# Antibody Fv variants against an AIG2-like protein

The target is a gamma-glutamylcyclotransferase AIG2-like domain-containing protein from *Croceicoccus*.

Target sequence (residues cited without a prefix): MQLFLYGTLMGEADTAKGRWLHERVSQVQPATVPGVIYAIPSTQGWYPALLRGPGRVRGVVAECALERRDVARLDRYEGHEYRRKAMRARTADGTTVAQAWIWRGPLPKGAVAIADGDFLGWLANSGNAILNGRNGF

Starting Fv (heavy chain H:, light chain L:, each numbered sequentially): VH: QVQLQESGPGLVKPSQTLSLTCSFSGFSLRSMGNMVGWIRQPSGKGLEWLAHINAHDQKRYNPSLKSRLTISKDTSKNQVSLKITSVTAADTAVYFCARILMTKVALDSWGQGTLVTVSS VL: DIQMTQSTSSLSASVGDRVTITCRASQSIDDELNWYQQKPGKAVKLLIYWASTLESGVPSRFSGSGSGTDYTLTISSLQQEDFATYFCQQSFTNHWTFGQGTKLEIK

The predicted pose of the binder on its target:
């Protein structure tokens, strides 16, 4: 199963969720998908929201060995704010289909659009707090 | 804070194998978003990408040098190594290691470099 | 292979000048273009990635632009610390290549 990841799961070496996912990945490469991305503020830091729209969102495609229960766990972790959908990801080896978690419904107050489509780069450039207690996709 | 440091032999004789080690801190190859690469620069010349390796042991090599290059990692030690076989004077250069973030696809933190001279 | 060409190897300028450095790819690279700064005795520094995105901690006087085969690094008001050699690099293919560099010197 291929996942498109665009958040802190890629950059956090020592989170329990990040290690859990890393152990299930056999291959990973840079990728982009069509869409727009926002940073959403919370009391625990910032987390990303991928939406349909003009532009490209930057992340990775990861080949994952996931059982049905693992996928259900990922779907439930962030609650019902996201829906998993198949998206066309562009890589250096061509286009492939990957599953991505897409934001449902309206954006909360304080959401900030990220023009270059790079959530992790936006966090680093803005000096904003790192996501606490929630996994970013 | 991301830091990388190269170590190498300084002087190598022609036809021998050049071995380099990159030691790093502030990130890990346990995270799928990180890679480590090697770049070299002959004196007064430009930069040449040599190889990189990711968290899942996927490797890419400069195709003009591929038969002579071997990149490897030790994730628990935060180290990446490069070997170059059958060296000549053309391999005399400053050798850098660098972190690559996969979302940037760019060398976003570099070591200071280590000079390797190939001389008989 | 994609050849990266920086047609100017050396450029002289004064503090306060607006400076542009150009980079041409031998084929379209779809904005997969990075800029680096190198000073003697210092680690190489990433300035710009994806043609126009500014790296964290890089002063806003640096900017990148371009598309397709033609890319530009601009320094809007040159500072004393900006005298260095600048390299472009493409990451579009699995064989990463650099331009030969442009040395920016004090006039």
């Amino acid at each position: 199963m291929q996942l498109f990841l665009y958040g802190t799961l890629m950059g956090e070496a020592d989170t329990a969720k990040g290690r859990w996912l890393h152990e299930r990945v056999s291959q990973v490469q840079p990728a982009t998908v069509p869409g727009v991305i926002y940073a959403i503020p919370s009391t625990q830091g910032w987390y990303p929201a991928l939406l349909r729209g003009p532009g490209r969102v930057r992340g990775v495609v990861a080949e994952c060995a996931l059982e049905r229960r693992d996928v259900a766990r990922l779907d439930r972790y962030e609650g019902h704010e996201y829906r998993r959908k198949a998206m066309r990801a562009r890589t250096a080896d061509g286009t492939t289909v990957a599953q991505a978690w897409i934001w449902r419904g309206p954006l909360p107050k304080g959401a900030v659009a990220i023009a270059d489509g790079d959530f992790l780069g936006w966090l680093a450039n803005s000096g904003n707090a790192i996501l606490n207690g929630r996994n970013g996709f | 804070q991301v830091q990388l440091q190269e170590s190498g032999p300084g002087l190598v004789k022609p036809s021998q194998t050049l071995s380099l080690t990159c030691s790093f801190s502030g990130f890990s190859l346990r995270s799928m978003g990180n890679m480590v690469g090697w770049i070299r620069q002959p004196s007064g010349k430009g930069l040449e990408w040599l190889a990189h390796i990711n968290a899942h042991d996927q490797k890419r090599y400069n195709p003009s040098l591929k038969s002579r290059l071997t990149i490897s990692k030790d994730t628990s030690k935060n180290q990446v190594s490069l070997k170059i076989t059958s060296v000549t004077a053309a391999d005399t250069a400053v050798y850098f290691c660098a972190r690559i973030l996969m979302t940037k696809v760019a060398l976003d933190s570099w070591g200071q470099g280590t000079l390797v001279t190939v001389s008989s | 292979d994609i050849q990266m060409t920086q047609s100017t190897s050396s450029l002289s300028a004064s503090v306060g000048d607006r400076v542009t450095i150009t980079c041409r790819a031998s084929q379209s690279i779809d904005d997969e273009l990075n800029w680096y700064q190198q000073k003697p005795g210092k680690a190489v520094k990433l300035l710009i990635y994806w043609a126009s995105t500014l790296e964290s901690g890089v002063p806003s006087r640096f900017s990148g632009s371009g598309s397709g085969t033609d890319y530009t690094l601009t320094i809007s008001s040159l500072q004393q610390e900006d005298f260095a050699t600048y390299f472009c690099q493409q990451s579009f293919t699995n064989h990463w290549t650099f331009g030969q560099g442009t040395k920016l010197e004090i006039k």

All structures here are predictions, and every effect on binding is computed from them rather than measured.

## CDR-H1 and CDR-L2

With H:M32N, computed binding goes down sharply. The methionine lies among L5, M10, L21, H22 and V28, a largely hydrophobic patch, whereas the asparagine variant cannot be placed reliably on the target. A shorter, polar side chain probably leaves this patch underfilled and finds few partners for its amide.

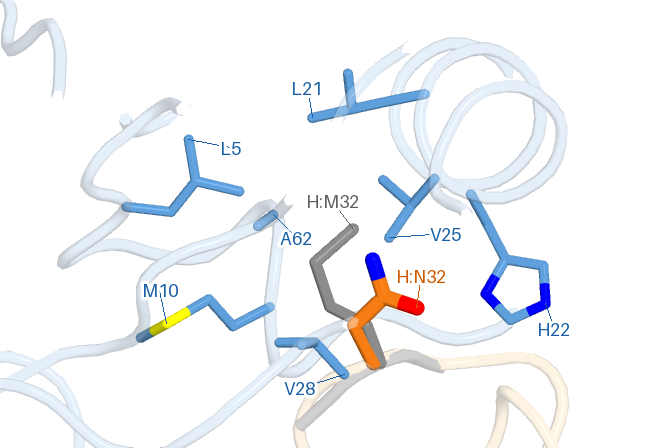
H:M32N overlaid on the parent pose, with the old side chain gray, the new one orange and target residues, including L5, M10, L21, H22 and V28, blue. In every panel, a dashed line is a polar contact in that particular model; the description keeps to bonds found in a majority of the models.

L:L54S ranks about level with the parent sequence and is not kept. Leucine and serine both only graze N125, so this CDR-L2 side chain seems to contribute little. Elsewhere, H:S31 picks up a contact with E12.

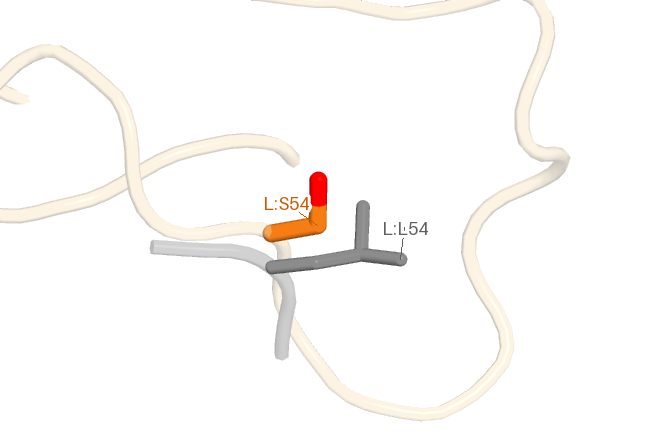
L:L54S, with no target residue near enough to show.

L:W50D ranks far lower. The tryptophan rests against R58, and with aspartate there is no dependable binding mode. Although a carboxylate could in principle pair with arginine, it apparently cannot replace the broad indole surface.

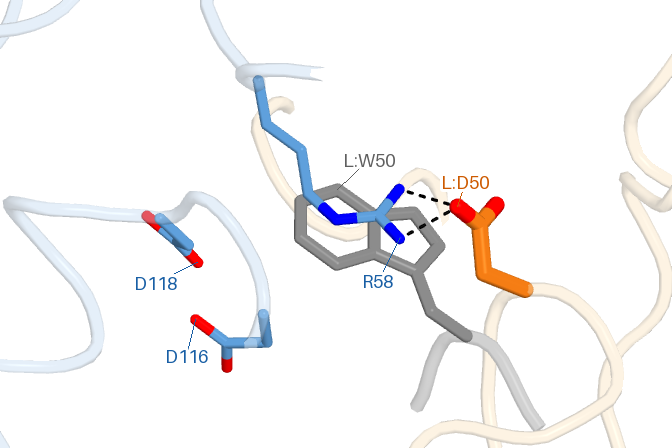
L:W50D beside R58, D116 and D118.

## CDR-H2 and the strand around V28

Computed binding goes down with H:A55Y. Alanine only brushes H22, while tyrosine reaches V28. The neighboring H:H56 gains a hydrogen bond to the S26 backbone, but loses one to the H22 backbone along with its packing against H22 and V25. The added bulk seems to buy new contacts at the cost of better ones.

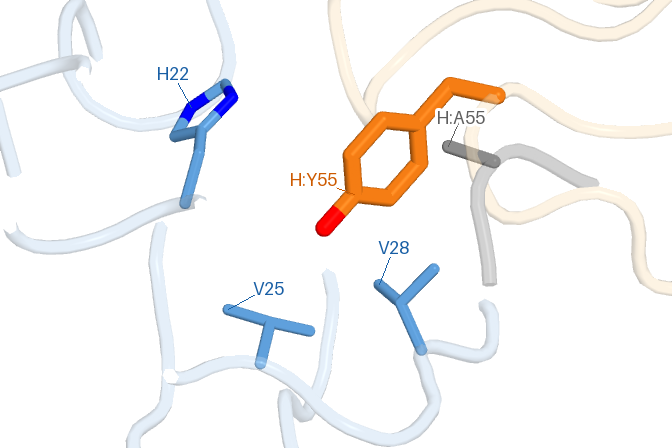
H:A55Y with H22, V25 and V28.

The H:Q58R variant ranks much lower. Glutamine lies against Q27 and hydrogen-bonds to the V28 backbone; with arginine, the position of the Fv becomes uncertain. The longer, charged side chain may be unable to fit so close to the strand.

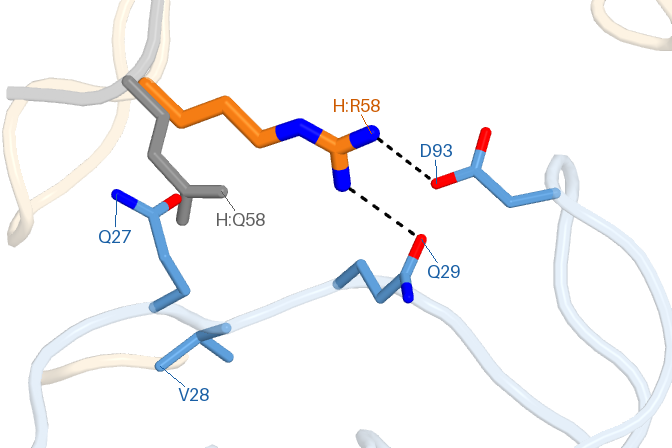
H:Q58R near Q27, V28, Q29 and D93.

With H:Q58N, computed binding goes up, and this variant becomes the parent sequence. Asparagine preserves both glutamine contacts and adds hydrogen bonds to Q27 and the S26 backbone, while H:S31 comes against E12. Being one methylene shorter, it probably holds the same amide at a better distance from the strand's polar groups.

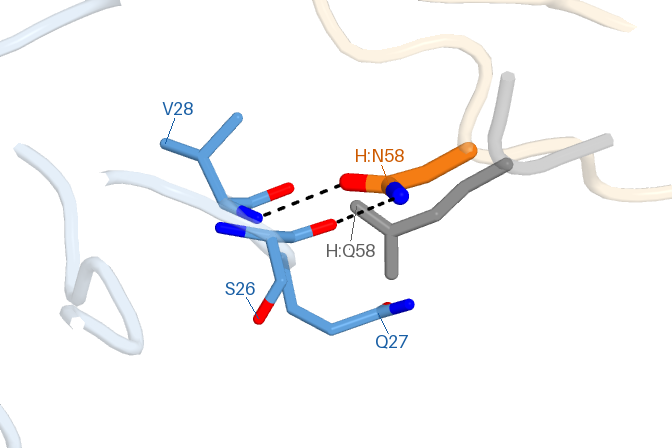
H:Q58N alongside S26, Q27 and V28.

## The CDR3 loops and the edge of CDR-H1

H:T103Q sends computed binding down steeply. In the parent sequence, this CDR-H3 threonine sits against R58 and hydrogen-bonds to D118, but the variant yields no trustworthy complex. Glutamine can also form hydrogen bonds, so its extra length or the loss of threonine's compact branch is the likelier cause.

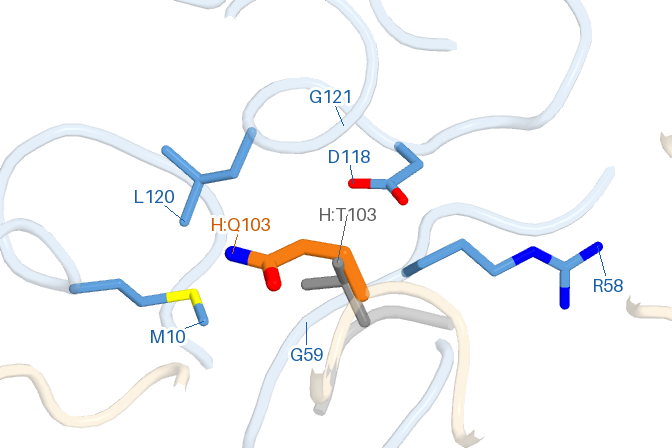
H:T103Q overlaid on the parent pose, with M10, R58 and D118 among the surrounding residues.

L:N94R leaves computed binding essentially unchanged, and the parent sequence stays. The hydrogen bond from this CDR-L3 position to D93 becomes a salt bridge, and H:M32 gains contact with H22. An ion pair need not outperform a neutral hydrogen bond, perhaps because desolvating and ordering arginine offsets the attraction.

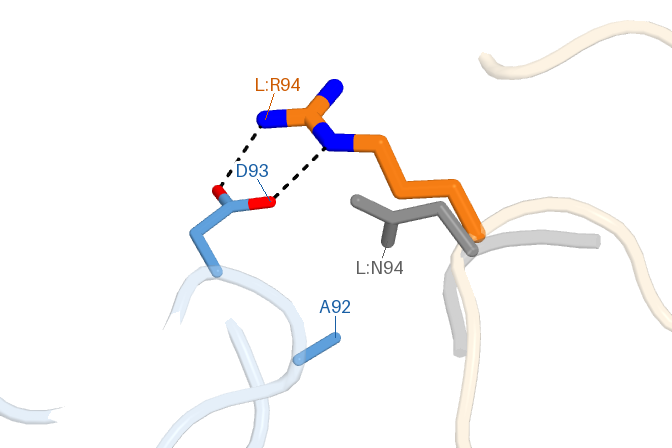
L:N94R next to A92 and D93.

H:S28N ranks about the same and is set aside. Serine makes glancing contact with E12, and asparagine has no consistent partner. New backbone hydrogen bonds from H:M32 and H:G33 to M10, and a hydrogen bond from L:Y49 to N125, bring no clear benefit.

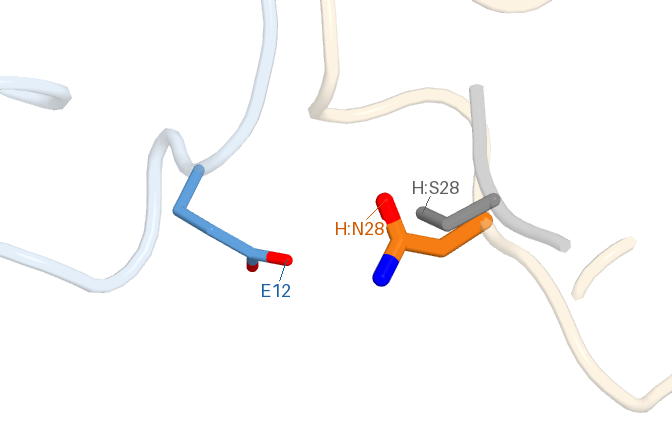
H:S28N and target residue E12.

For L:N94V, computed binding goes far down. Asparagine hydrogen-bonds to D93, which valine's side chain cannot do, and the prediction no longer settles on a clear placement. Since arginine is tolerated here, D93 appears to need a hydrogen-bond donor positioned to reach it.

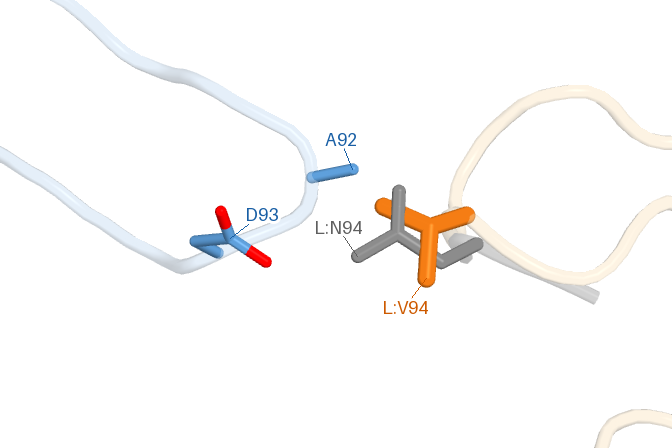
L:N94V overlaid on the parent pose, near A92 and D93.

## The CDR-H2 and CDR-L3 surfaces

H:N58Y ranks far lower than the parent sequence. Asparagine hydrogen-bonds to Q27 and the backbones of S26 and V28, whereas tyrosine leaves the docking unresolved. Taken with glutamine and arginine, this suggests a site that suits a small amide and has little room for large side chains.

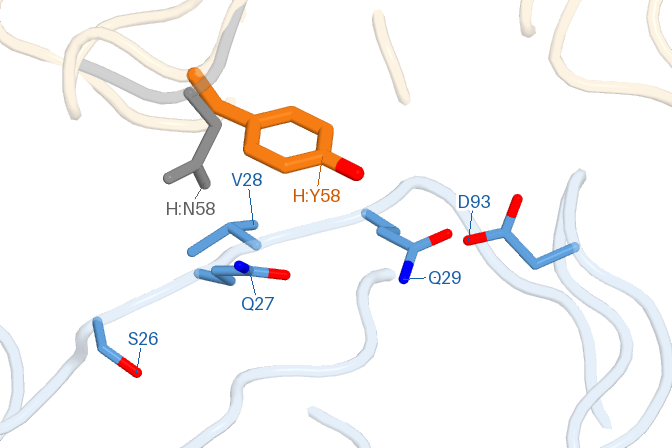
H:N58Y with S26, Q27, V28, Q29 and D93.

Computed binding goes down heavily with H:A55H. Like alanine, histidine hardly meets H22, yet H:H56 loses both its hydrogen bond and its packing there. New contacts of H:M32 with H22 and L:N94 with A92 do not compensate. Both rings tried at H:55 separate H:H56 from H22, which suggests that alanine helps by leaving its neighbor room.

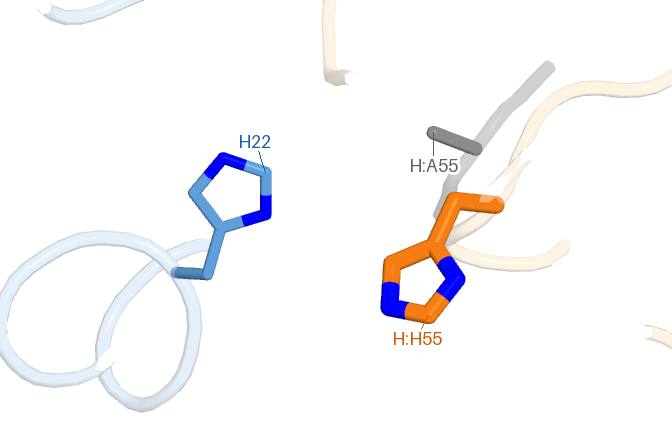
H:A55H beside target residue H22.

L:F92E ranks much lower. Phenylalanine only skims the target's A92, but the glutamate variant has no reliable modelled complex. So slight a contact does not explain the drop; the ring may support the shape of CDR-L3, or a negative charge may be unwelcome near D93.

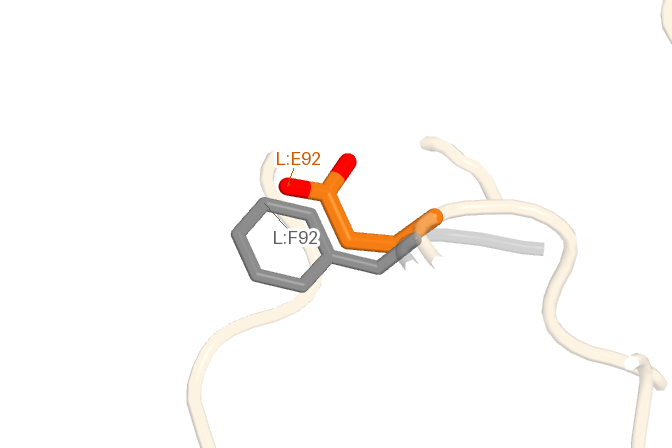
L:F92E, with no target residue within drawing range.

## CDR-H1 near E12

H:S28K makes little difference to computed binding and is not carried forward. Lysine gives up serine's marginal contact with E12 and forms no lasting salt bridge to it. The hydrogen bonds from H:N58 to Q27 and H:T103 to D118 also disappear, hinting that neither is essential.

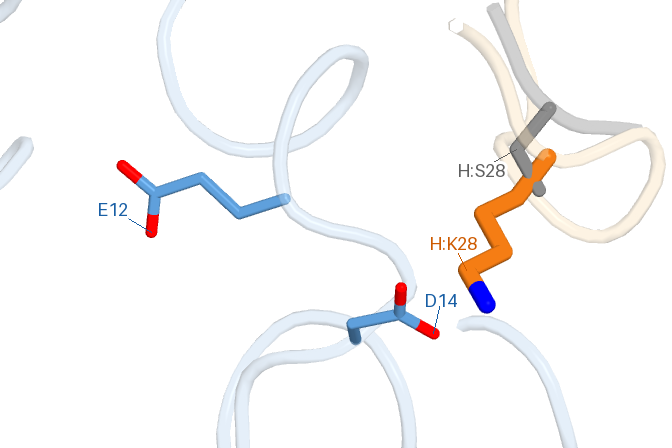
H:S28K near E12 and D14.

H:N34I ranks higher and joins H:Q58N in the parent sequence. Neither asparagine nor isoleucine touches the target consistently, and the only contact change is that L:S56 leaves N125, so the contacts do not account for the gain. Isoleucine might steady the loop carrying H:M32 through packing within the antibody, but that is conjecture.

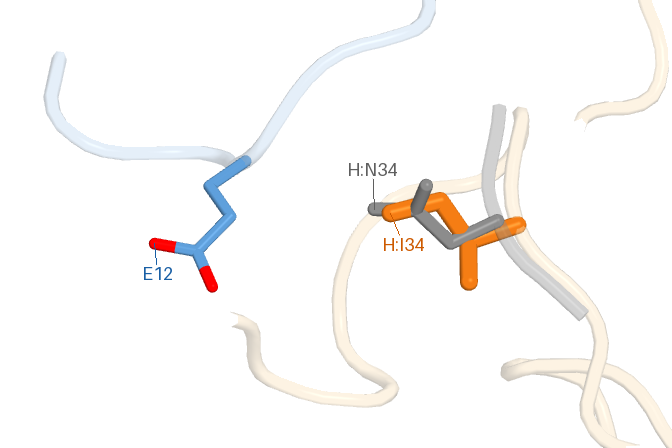
H:N34I shown with E12.

## The light-chain contacts

With L:W50Y, computed binding goes down by a wide margin. Tryptophan spans R58, D116 and D118, while tyrosine holds no stable contact and the Fv shifts on the target. Together with the aspartate result, this points to a need for the indole's size and shape, beyond aromatic character alone.

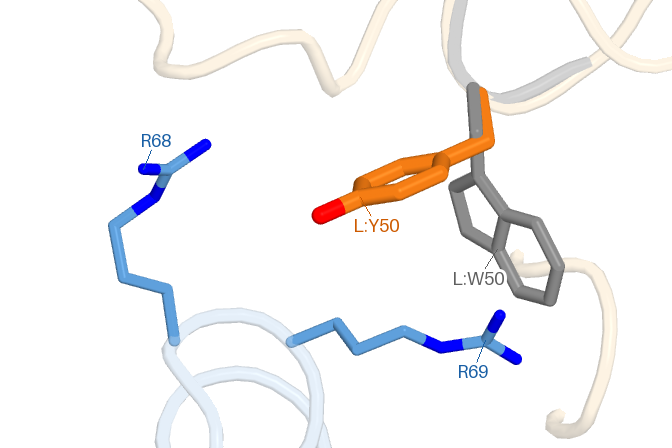
L:W50Y with the parent Fv overlaid on the variant pose, near R68 and R69.

The L:N94W variant ranks far lower. The hydrogen bond to D93 is lost, tryptophan finds no regular partner, and the binding mode changes. The indole does carry a donor, but the rigid, bulky ring probably cannot present it to D93 as asparagine and arginine present theirs.

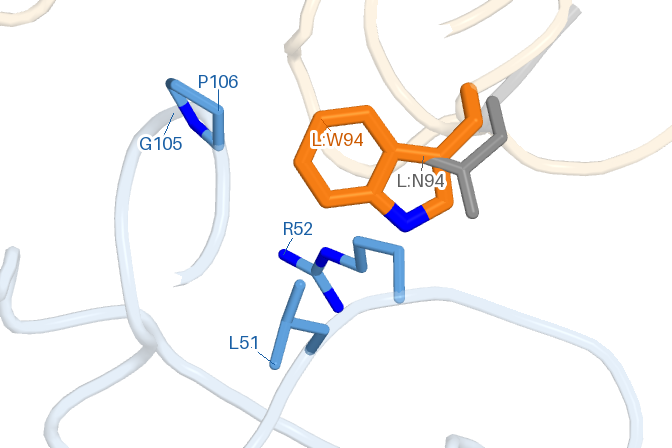
L:N94W with the parent Fv overlaid on the variant pose, near L51, R52, G105 and P106.

## The whole interface

The best design of the series carries H:N34I + H:Q58N. It ranks far higher than the starting Fv, and its interface is predicted with confidence.

Final Fv: VH: QVQLQESGPGLVKPSQTLSLTCSFSGFSLRSMGIMVGWIRQPSGKGLEWLAHINAHDNKRYNPSLKSRLTISKDTSKNQVSLKITSVTAADTAVYFCARILMTKVALDSWGQGTLVTVSS VL: DIQMTQSTSSLSASVGDRVTITCRASQSIDDELNWYQQKPGKAVKLLIYWASTLESGVPSRFSGSGSGTDYTLTISSLQQEDFATYFCQQSFTNHWTFGQGTKLEIK

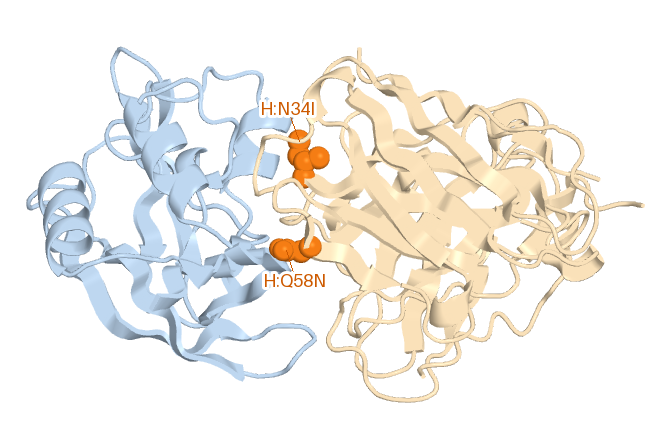
The final complex, with the target pale blue, the binder pale orange and the side chains of H:N34I + H:Q58N as orange spheres.

On the heavy chain, the predictions favor a long hydrophobic side chain at H:32 for the patch around M10, L21 and V28, and a short amide at H:58 for the strand backbone at S26 and V28. They also favor a small residue at H:55, which seems to let H:H56 reach H22, a compact threonine at H:103, and isoleucine over asparagine at H:34. H:M102 covers V28, Q29, P30 and V60 in the model, while H:R60 pairs with D93 and L:D30 with R56 and R90, although no variant tests these three positions.

On the light chain, they favor tryptophan at L:50 across R58, D116 and D118, phenylalanine at L:92, which lies against R90 in the final model, and a polar donor such as asparagine or arginine at L:94 for D93. H:28 and L:54 tolerate the substitutions tried. The predictions argue against adding bulk at H:55, H:58 or H:103, putting polar or charged residues in place of H:M32, L:W50 or L:F92, and facing D93 with a hydrophobic side chain.